The target is a DUF1566 domain-containing protein from Betaproteobacteria.

Target sequence: MTARESIISQLAEGEVYIGSITNADGAGHHVILLPGDVEKTWTEAMKWAKEAGGDLPNRVEQALLYANHSDRFKKDWYWSNQKDEDGFAWYQYFLNGSQSGISQYYRLRAVAVRRLPIQ

Starting nanobody, numbered sequentially along the chain: EVQLVESGGGLVQPGGSLRLSCAASGFTISKNIMSWVRQAPGKGLEWIGRILPEGSTDYNPSLQSLVTISRDNSKNTLYLQMNSLRAEDTATYYCARAEGPDHSHDYWGQGTTVTVSS

Predicted starting complex, target first:
């Protein structure tokens, strides 16, 4: 049984296996999309994602979600878990995959992911 | 303090073009959703369009062929280019900062008046 097959067999209802990311240092993780698509401020979205058992996607994970799974999302703005050097929160526009920082008080969409290490 | 100051309004002949400016201070326009809205005399507010931090624009479908929103982030200034102006485009034009992705706005300029008349 492959690692992928094992992960898929253990997914909770509504979870989706997205794929994996391997960094230049060889470390990496599997990305699993959790159920839910909400509208919240950045701080509220971070808390919501943690309570859902995950995290907001980082910017690399958002690029993967857009590139390979965009039909699962509204063509709308989605929070990442990252801030820029001036404290603005990063989001991705799922119409075209563009990323930028915006004031954290805006209400944007959010989804949650969880990460499993690649062994 | 947040300030939005529109300029560039005035009298223009039908068929003419005009570029309005909105100088922003107290916040960074490239990190906010910015809109143009107009109000013709005796009428309600009409949303024109917006620009988002990543640079995408959305327009009122009835106006999209006539207007272009742009900005110069180094000058913290928003622009509205209007072409092929008609008498019905006579209005006070406002720039505004959006509270969210909807059409709600928390700060407005005082407006600049455009009169289209021969």
């Amino acid at each position: 049984m492959t690692a992928r097959e094992s992960i898929i067999s253990q997914l909770a209802e509504g979870e989706v296996y997205i794929g994996s990311i391997t960094n230049a240092d060889g470390a990496g993780h599997h990305v699993i999309l959790l159920p839910g698509d909400v509208e919240k401020t950045w701080t509220e979205a971070m808390k919501w994602a943690k309570e859902a058992g995950g995290d907001l996607p980082n910017r690399v994970e958002q690029a993967l979600l857009y590139a390979n799974h965009s039909d699962r999302f509204k063509k709308d703005w989605y929070w990442s878990n990252q801030k820029d050097e001036d404290g603005f929160a990063w989001y991705q526009y799922f119409l075209n995959g563009s990323q930028s920082g915006i004031s954290q008080y805006y209400r944007l969409r959010a989804v949650a992911v969880r990460r499993l290490p690649i062994q | 303090e947040v300030q939005l100051v529109e300029s560039g309004g005035g009298l223009v002949q039908p068929g003419g073009s005009l570029r309005l400016s909105c100088a922003a201070s107290g916040f960074t326009i490239s990190k906010n959703i910015m809109s143009w809205v107009r109000q013709a005399p005796g009428k309600g507010l009409e949303w024109i369009g917006r620009i988002l931090p990543e640079g995408s624009t959305d327009y009122n479908p009835s106006l999209q062929s006539l207007v272009t929103i742009s900005r110069d982030n180094s000058k913290n200034t928003l622009y509205l280019q209007m072409n092929s102006l008609r008498a019905e485009d006579t209005a006070t034009y406002y720039c505004a900062r959006a509270e969210g992705p909807d059409h709600s706005h928390d700060y407005w300029g005082q407006g600049t008046t455009v009169t289209v008349s021969s």

All structures and outcomes here are computed, with each verdict coming from a model's assessment of the predicted interface and none from an experiment.

Trial 1 is S56E, in the binder's CDR2 loop, where Ser56 rests against the target's Tyr93. By the model, the mutant is far less likely to bind than the starting design, which stays as the reference. No reliable pose emerges, so the contacts of Glu56 are unknown. A longer, charged side chain may fit poorly beside the tyrosine ring.

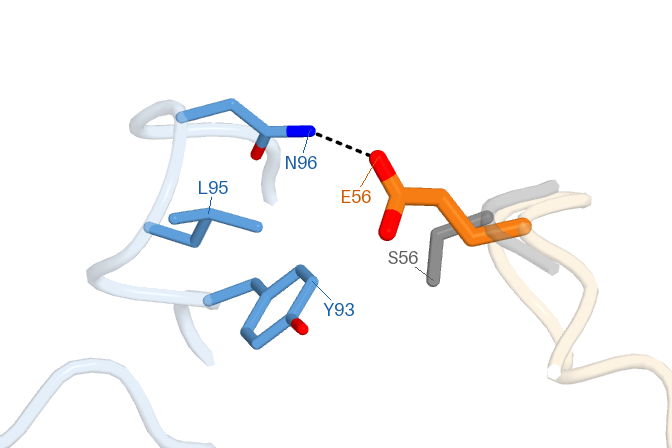
S56E near the target's Tyr93, Leu95 and Asn96, with the old side chain in gray, the new one in orange and target residues in blue. Each close-up shows one of several predicted models, with close polar atoms joined by dashes; the text goes by what most predictions agree on, which may be fewer bonds.

Trial 2 makes A98Q in CDR3. The binder's Ala98 hydrogen bonds through its backbone to the target's Tyr106. The model finds this variant less likely to bind, and alanine stays. Gln98 keeps the same backbone bond, so the contacts do not explain the decline. One possibility is that the polar amide has no good partner here.

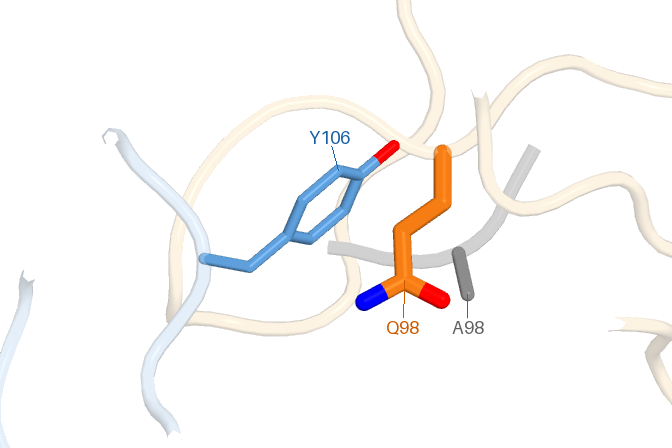
A98Q beside the target's Tyr106.

Trial 3, R50G, removes a CDR2 side chain that only grazes the target's Trp77. Binding becomes far less likely in the prediction, and the reference is unchanged. The model cannot place the mutant with confidence. So faint a contact hardly accounts for the loss, which suggests that the binder's Arg50 helps support its own binding loops.

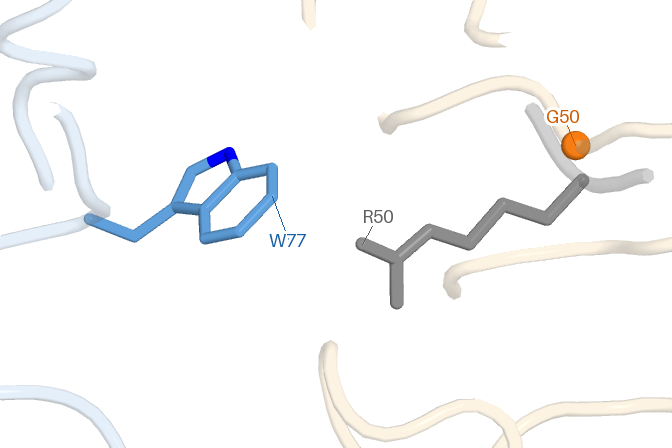
R50G with the target's Trp77.

Trial 4 shortens an acidic CDR3 side chain with E99D. The binder's Glu99 makes only marginal contact with the target's Tyr106. By the model, the variant is about as likely to bind as the reference, and it is not carried forward. Asp99 brushes the same tyrosine, so the reach of this carboxylate seems to matter little in this design.

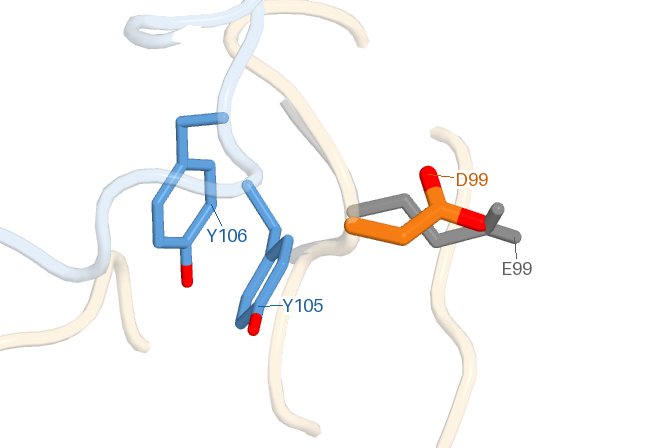
E99D near the target's Tyr105 and Tyr106.

Trial 5 is E54L in CDR2. The binder's Glu54 hydrogen bonds to the target's Trp77 and Tyr91, adds a backbone bond to Tyr91, and lies against Tyr91, Tyr93 and Ser98, all on target strands. The mutant is predicted to be far less likely to bind, so glutamate stays. No dependable complex is found. Leucine cannot accept hydrogen bonds from a tryptophan NH or a tyrosine hydroxyl, and losing those bonds is the likely cost.

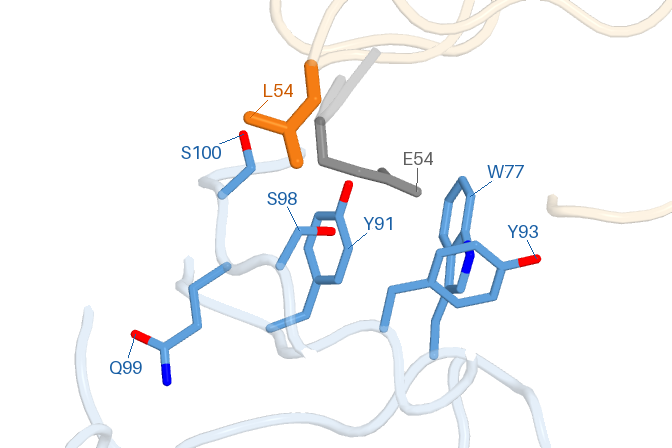
E54L among the target's Trp77, Tyr91, Tyr93 and Ser98.

Trial 6 moves to CDR1 with S30H, where the binder's Ser30 just reaches the target's Gly101. The modelled likelihood of binding is essentially unchanged, and the reference keeps serine. His30 has the same glancing contact. The position probably lies at the rim of the interface, where a ring has room but little to engage.

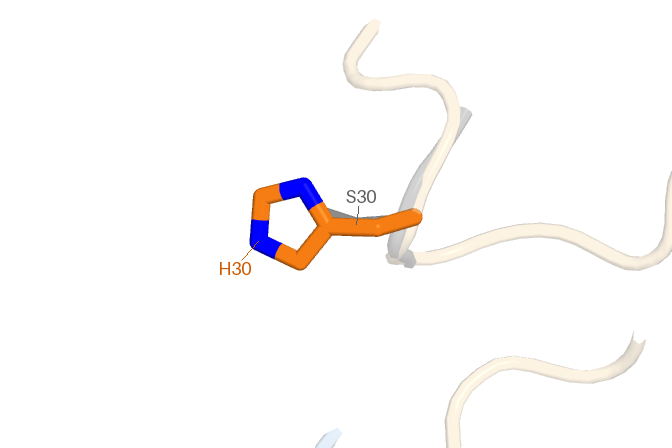
S30H, with no target residue close enough to be drawn.

Trial 7 makes H105R in CDR3, where the binder's His105 has no consistent contact with the target. The model rates the mutant far less likely to bind, and it is set aside. Its pose is uncertain, and no lost contact explains the result. The effect may be indirect, with the long, charged arginine altering how CDR3 folds.

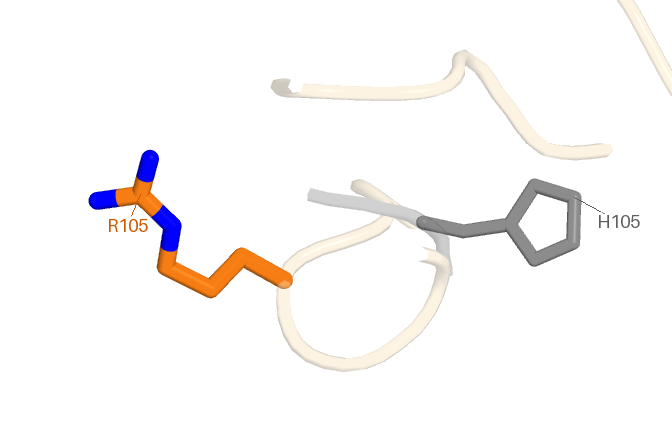
H105R laid onto the earlier design's pose, with no target residue near enough to be drawn.

Trial 8, R50E, reverses the charge of the binder's Arg50, which lightly touches the target's Trp77. This variant is far less likely to bind, by the model, and arginine is retained. As with glycine, no trustworthy pose results. Both replacements remove a long, positively charged side chain, consistent with a supporting role that its direct target contact does not reveal.

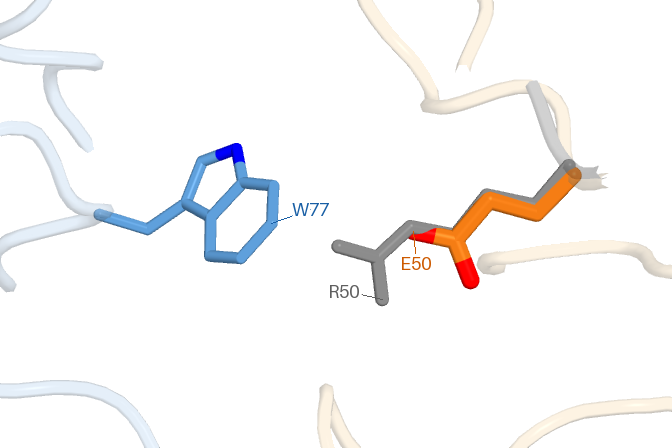
R50E with the target's Trp77.

Trial 9 is A98L, at the binder alanine whose backbone bonds to the target's Tyr106. The model judges binding about equally likely, so the reference stands. Leu98 only skims that tyrosine, and the backbone bond is no longer seen. Since leucine is tolerated and glutamine is not, polarity looks more troublesome than size at this position.

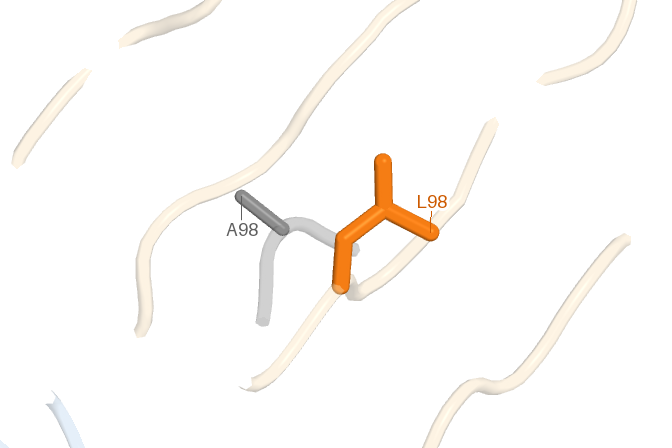
A98L, with no target residue within drawing distance.

Trial 10 makes K31F in CDR1. The binder's Lys31 forms a salt bridge with the target's Asp84, leans on its Phe88 and shares a backbone-to-backbone hydrogen bond with its Ser103. In the prediction the mutant is far less likely to bind, and lysine stays. The model finds no convincing placement. Phenylalanine could in principle pack against another ring, but it cannot pair with aspartate, and that is probably the main loss.

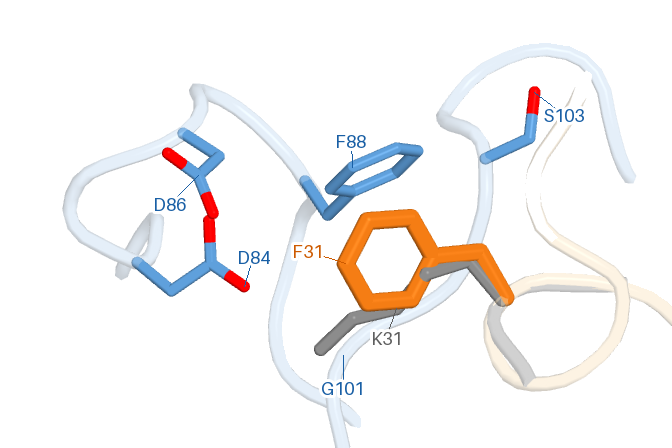
K31F laid onto the earlier design's pose, near the target's Asp84, Asp86, Phe88 and Ser103.

Trial 11 is P53N in CDR2, where the binder's Pro53 sits against the target's Tyr91 and Ile102. The mutation makes binding less likely, by the model, and is dropped. The pose is too uncertain to assign new contacts. Proline offers a nonpolar ring and restrains the backbone, and the more flexible, polar asparagine plausibly gives up both advantages.

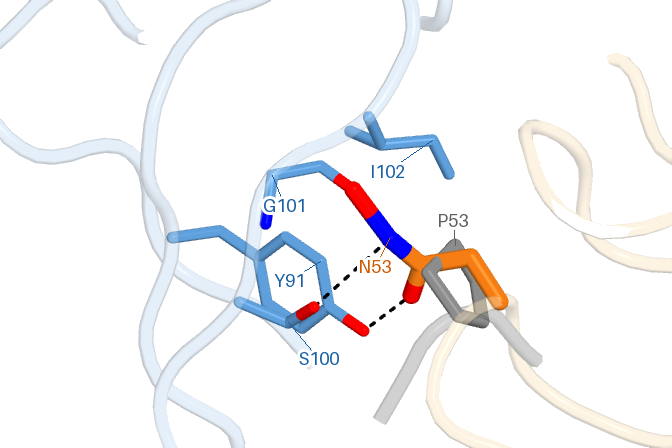
P53N beside the target's Tyr91, Ser100, Gly101 and Ile102.

Trial 12 makes D58W in CDR2. The binder's Asp58 has only a slight contact with the target's Trp77. The model finds the variant less likely to bind, leaving the reference as it is. Without a reliable pose, there is no evidence that the two tryptophans meet. The added bulk or the missing carboxylate may disturb neighboring binder residues.

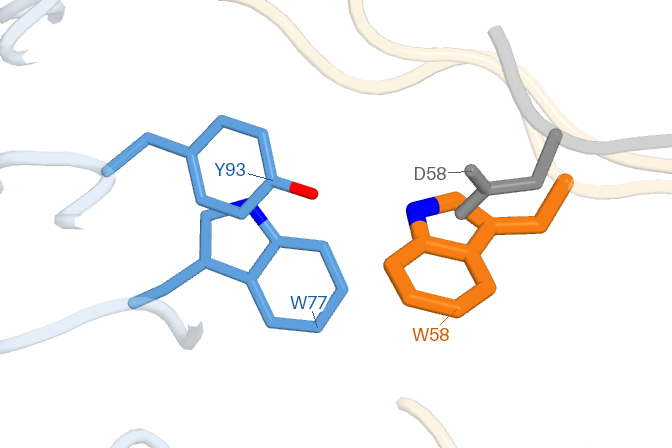
D58W near the target's Trp77 and Tyr93.

Trial 13, K31Y, again replaces the binder lysine that pairs with the target's Asp84 and contacts its Phe88 and Ser103. Binding is predicted to be far less likely, and Lys31 remains. This complex is also poorly defined. Tyrosine adds a hydroxyl to the ring but is still uncharged, which strengthens the inference that the salt bridge matters.

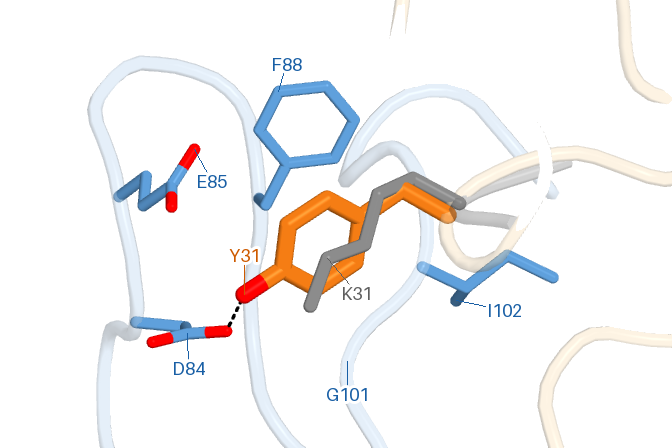
K31Y near the target's Asp84, Glu85 and Phe88.

Trial 14 is S56V, at the binder serine lying against the target's Tyr93. By the model, the mutant is less likely to bind, and serine is kept. No firm pose is available for Val56. With valine and glutamate both disfavored, the latter more strongly, this spot seems to suit a small, neutral, polar side chain.

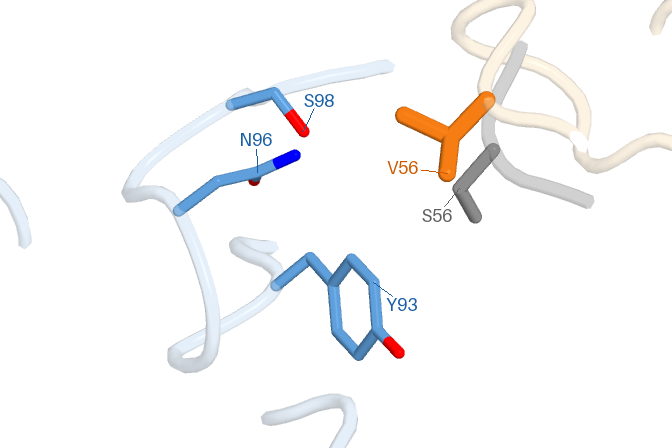
S56V with the target's Tyr93, Asn96 and Ser98.

Trial 15 makes N32E in CDR1. The binder's Asn32 hydrogen bonds to the target's Tyr106 and also rests against it. The variant is more likely to bind, by the model, and becomes the reference. Glu32 keeps a hydrogen bond to that tyrosine, though the packing is gone. No added contact explains the gain, but a carboxylate may be a better acceptor for the tyrosine hydroxyl than a neutral amide.

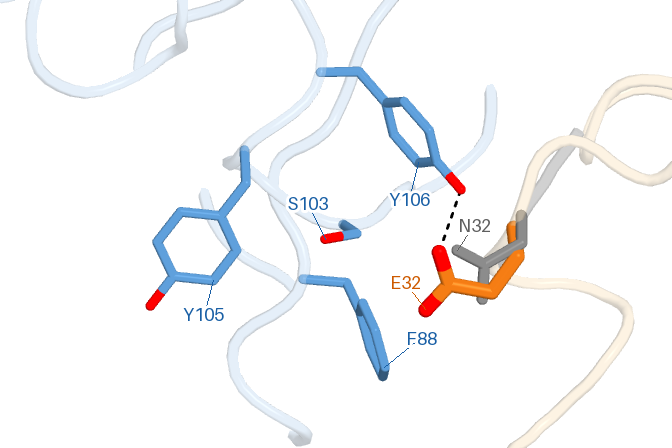
N32E among the target's Phe88, Ser103, Tyr105 and Tyr106.

Trial 16 adds D58Y to the reference carrying Glu32. The binder's Asp58 still only brushes the target's Trp77. The model rates this variant less likely to bind, so aspartate stays. Tyr58 makes no lasting contact with the target. As with tryptophan here, an aromatic ring appears to give up whatever the small acid contributes without gaining useful packing.

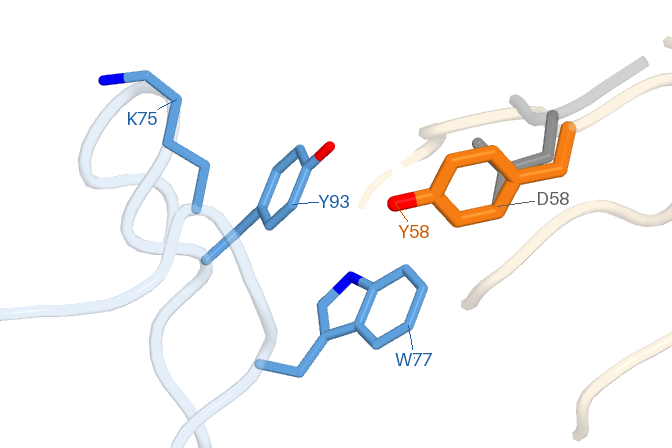
D58Y near the target's Lys75, Trp77 and Tyr93.

Trial 17 is L52W in CDR2, where the binder's Leu52 lies against the target's Trp77. Binding becomes more likely in the prediction, and the reference now carries both Glu32 and Trp52. The new ring keeps the contact with the target's Trp77 and extends to its Tyr91, Ile102 and Leu108. Elsewhere, the binder's Pro101 gains a backbone-to-backbone hydrogen bond with the target's Arg107. The broad indole probably fills a hydrophobic patch on the strands that leucine only partly covers.

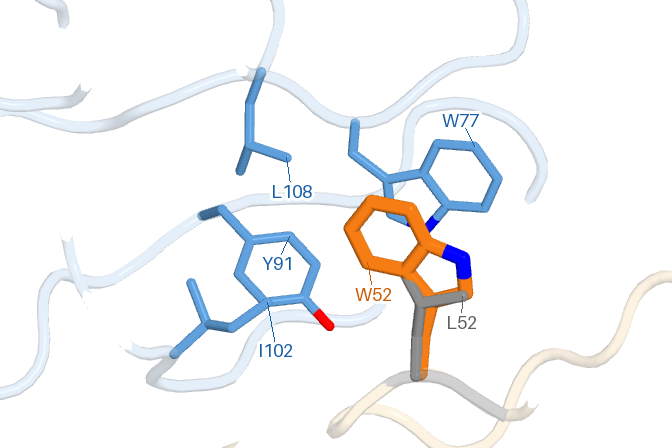
L52W among the target's Trp77, Tyr91, Ile102 and Leu108.

Trial 18 makes E32Y, replacing the binder glutamate that hydrogen bonds to the target's Tyr106. By the model, this variant is far more likely to bind, and it becomes the reference. Tyr32 trades that bond for packing against the target's Phe88, Ser103 and Tyr106, while the backbone bond between the binder's Pro101 and the target's Arg107 disappears. A ring spanning these target loops seems to be worth more than the hydrogen bond that asparagine or glutamate provides.

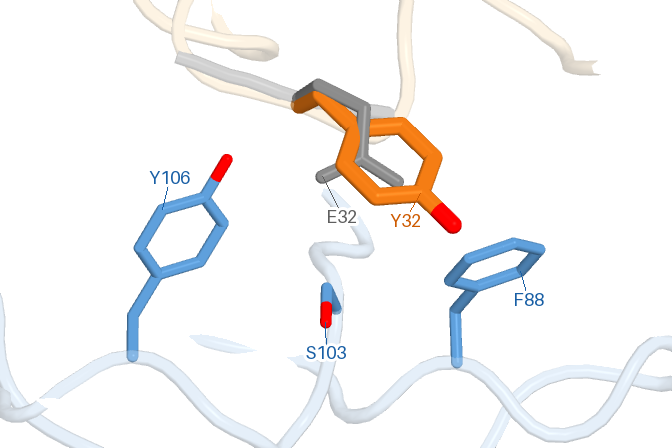
E32Y among the target's Phe88, Ser103 and Tyr106.

The best design is the one from trial 18. It differs from the start by N32Y and L52W and is predicted to be far more likely to bind, with a confidently modelled interface.

Final sequence: EVQLVESGGGLVQPGGSLRLSCAASGFTISKYIMSWVRQAPGKGLEWIGRIWPEGSTDYNPSLQSLVTISRDNSKNTLYLQMNSLRAEDTATYYCARAEGPDHSHDYWGQGTTVTVSS

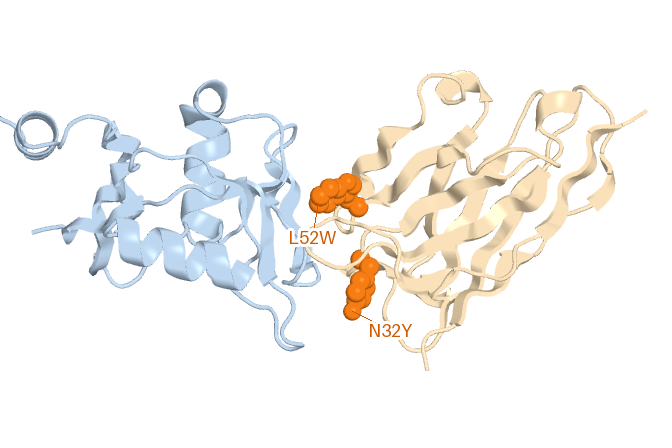
The whole final complex, with the target in pale blue, the binder in pale orange and the changed side chains, Tyr32 and Trp52, as orange spheres.

The predictions favor a binder that brings large aromatic side chains to two patches on this target. Tyrosine at binder position 32 covers the target's loop residues Phe88, Ser103 and Tyr106, and tryptophan at position 52 covers its strand residues Trp77, Tyr91, Ile102 and Leu108. Beside these, the model favors keeping two charged binder residues: Lys31 for the salt bridge to the target's Asp84, and Glu54 for hydrogen bonds to its Trp77 and Tyr91.

The binder's Pro53 and small Ser56 are preferred over the replacements tried. Its Ile33, never varied, adds nonpolar contact with the target's Ile102 and Tyr106. In the final model, the binder's Ala98, Glu99, Pro101 and His103 line the target loop running from Ser103 to Arg107, although no CDR3 mutation tried improves the prediction.

On the binder, the predictions argue against aromatic rings at 31 or 58, leucine at 54, asparagine at 53, larger side chains at 56 and glutamine at 98. They also favor leaving its Arg50 and His105 in place, despite little or no direct contact with the target. In these trials, added aromatic bulk helps where it reaches the target's hydrophobic patches while leaving the Lys31 and Glu54 interactions intact.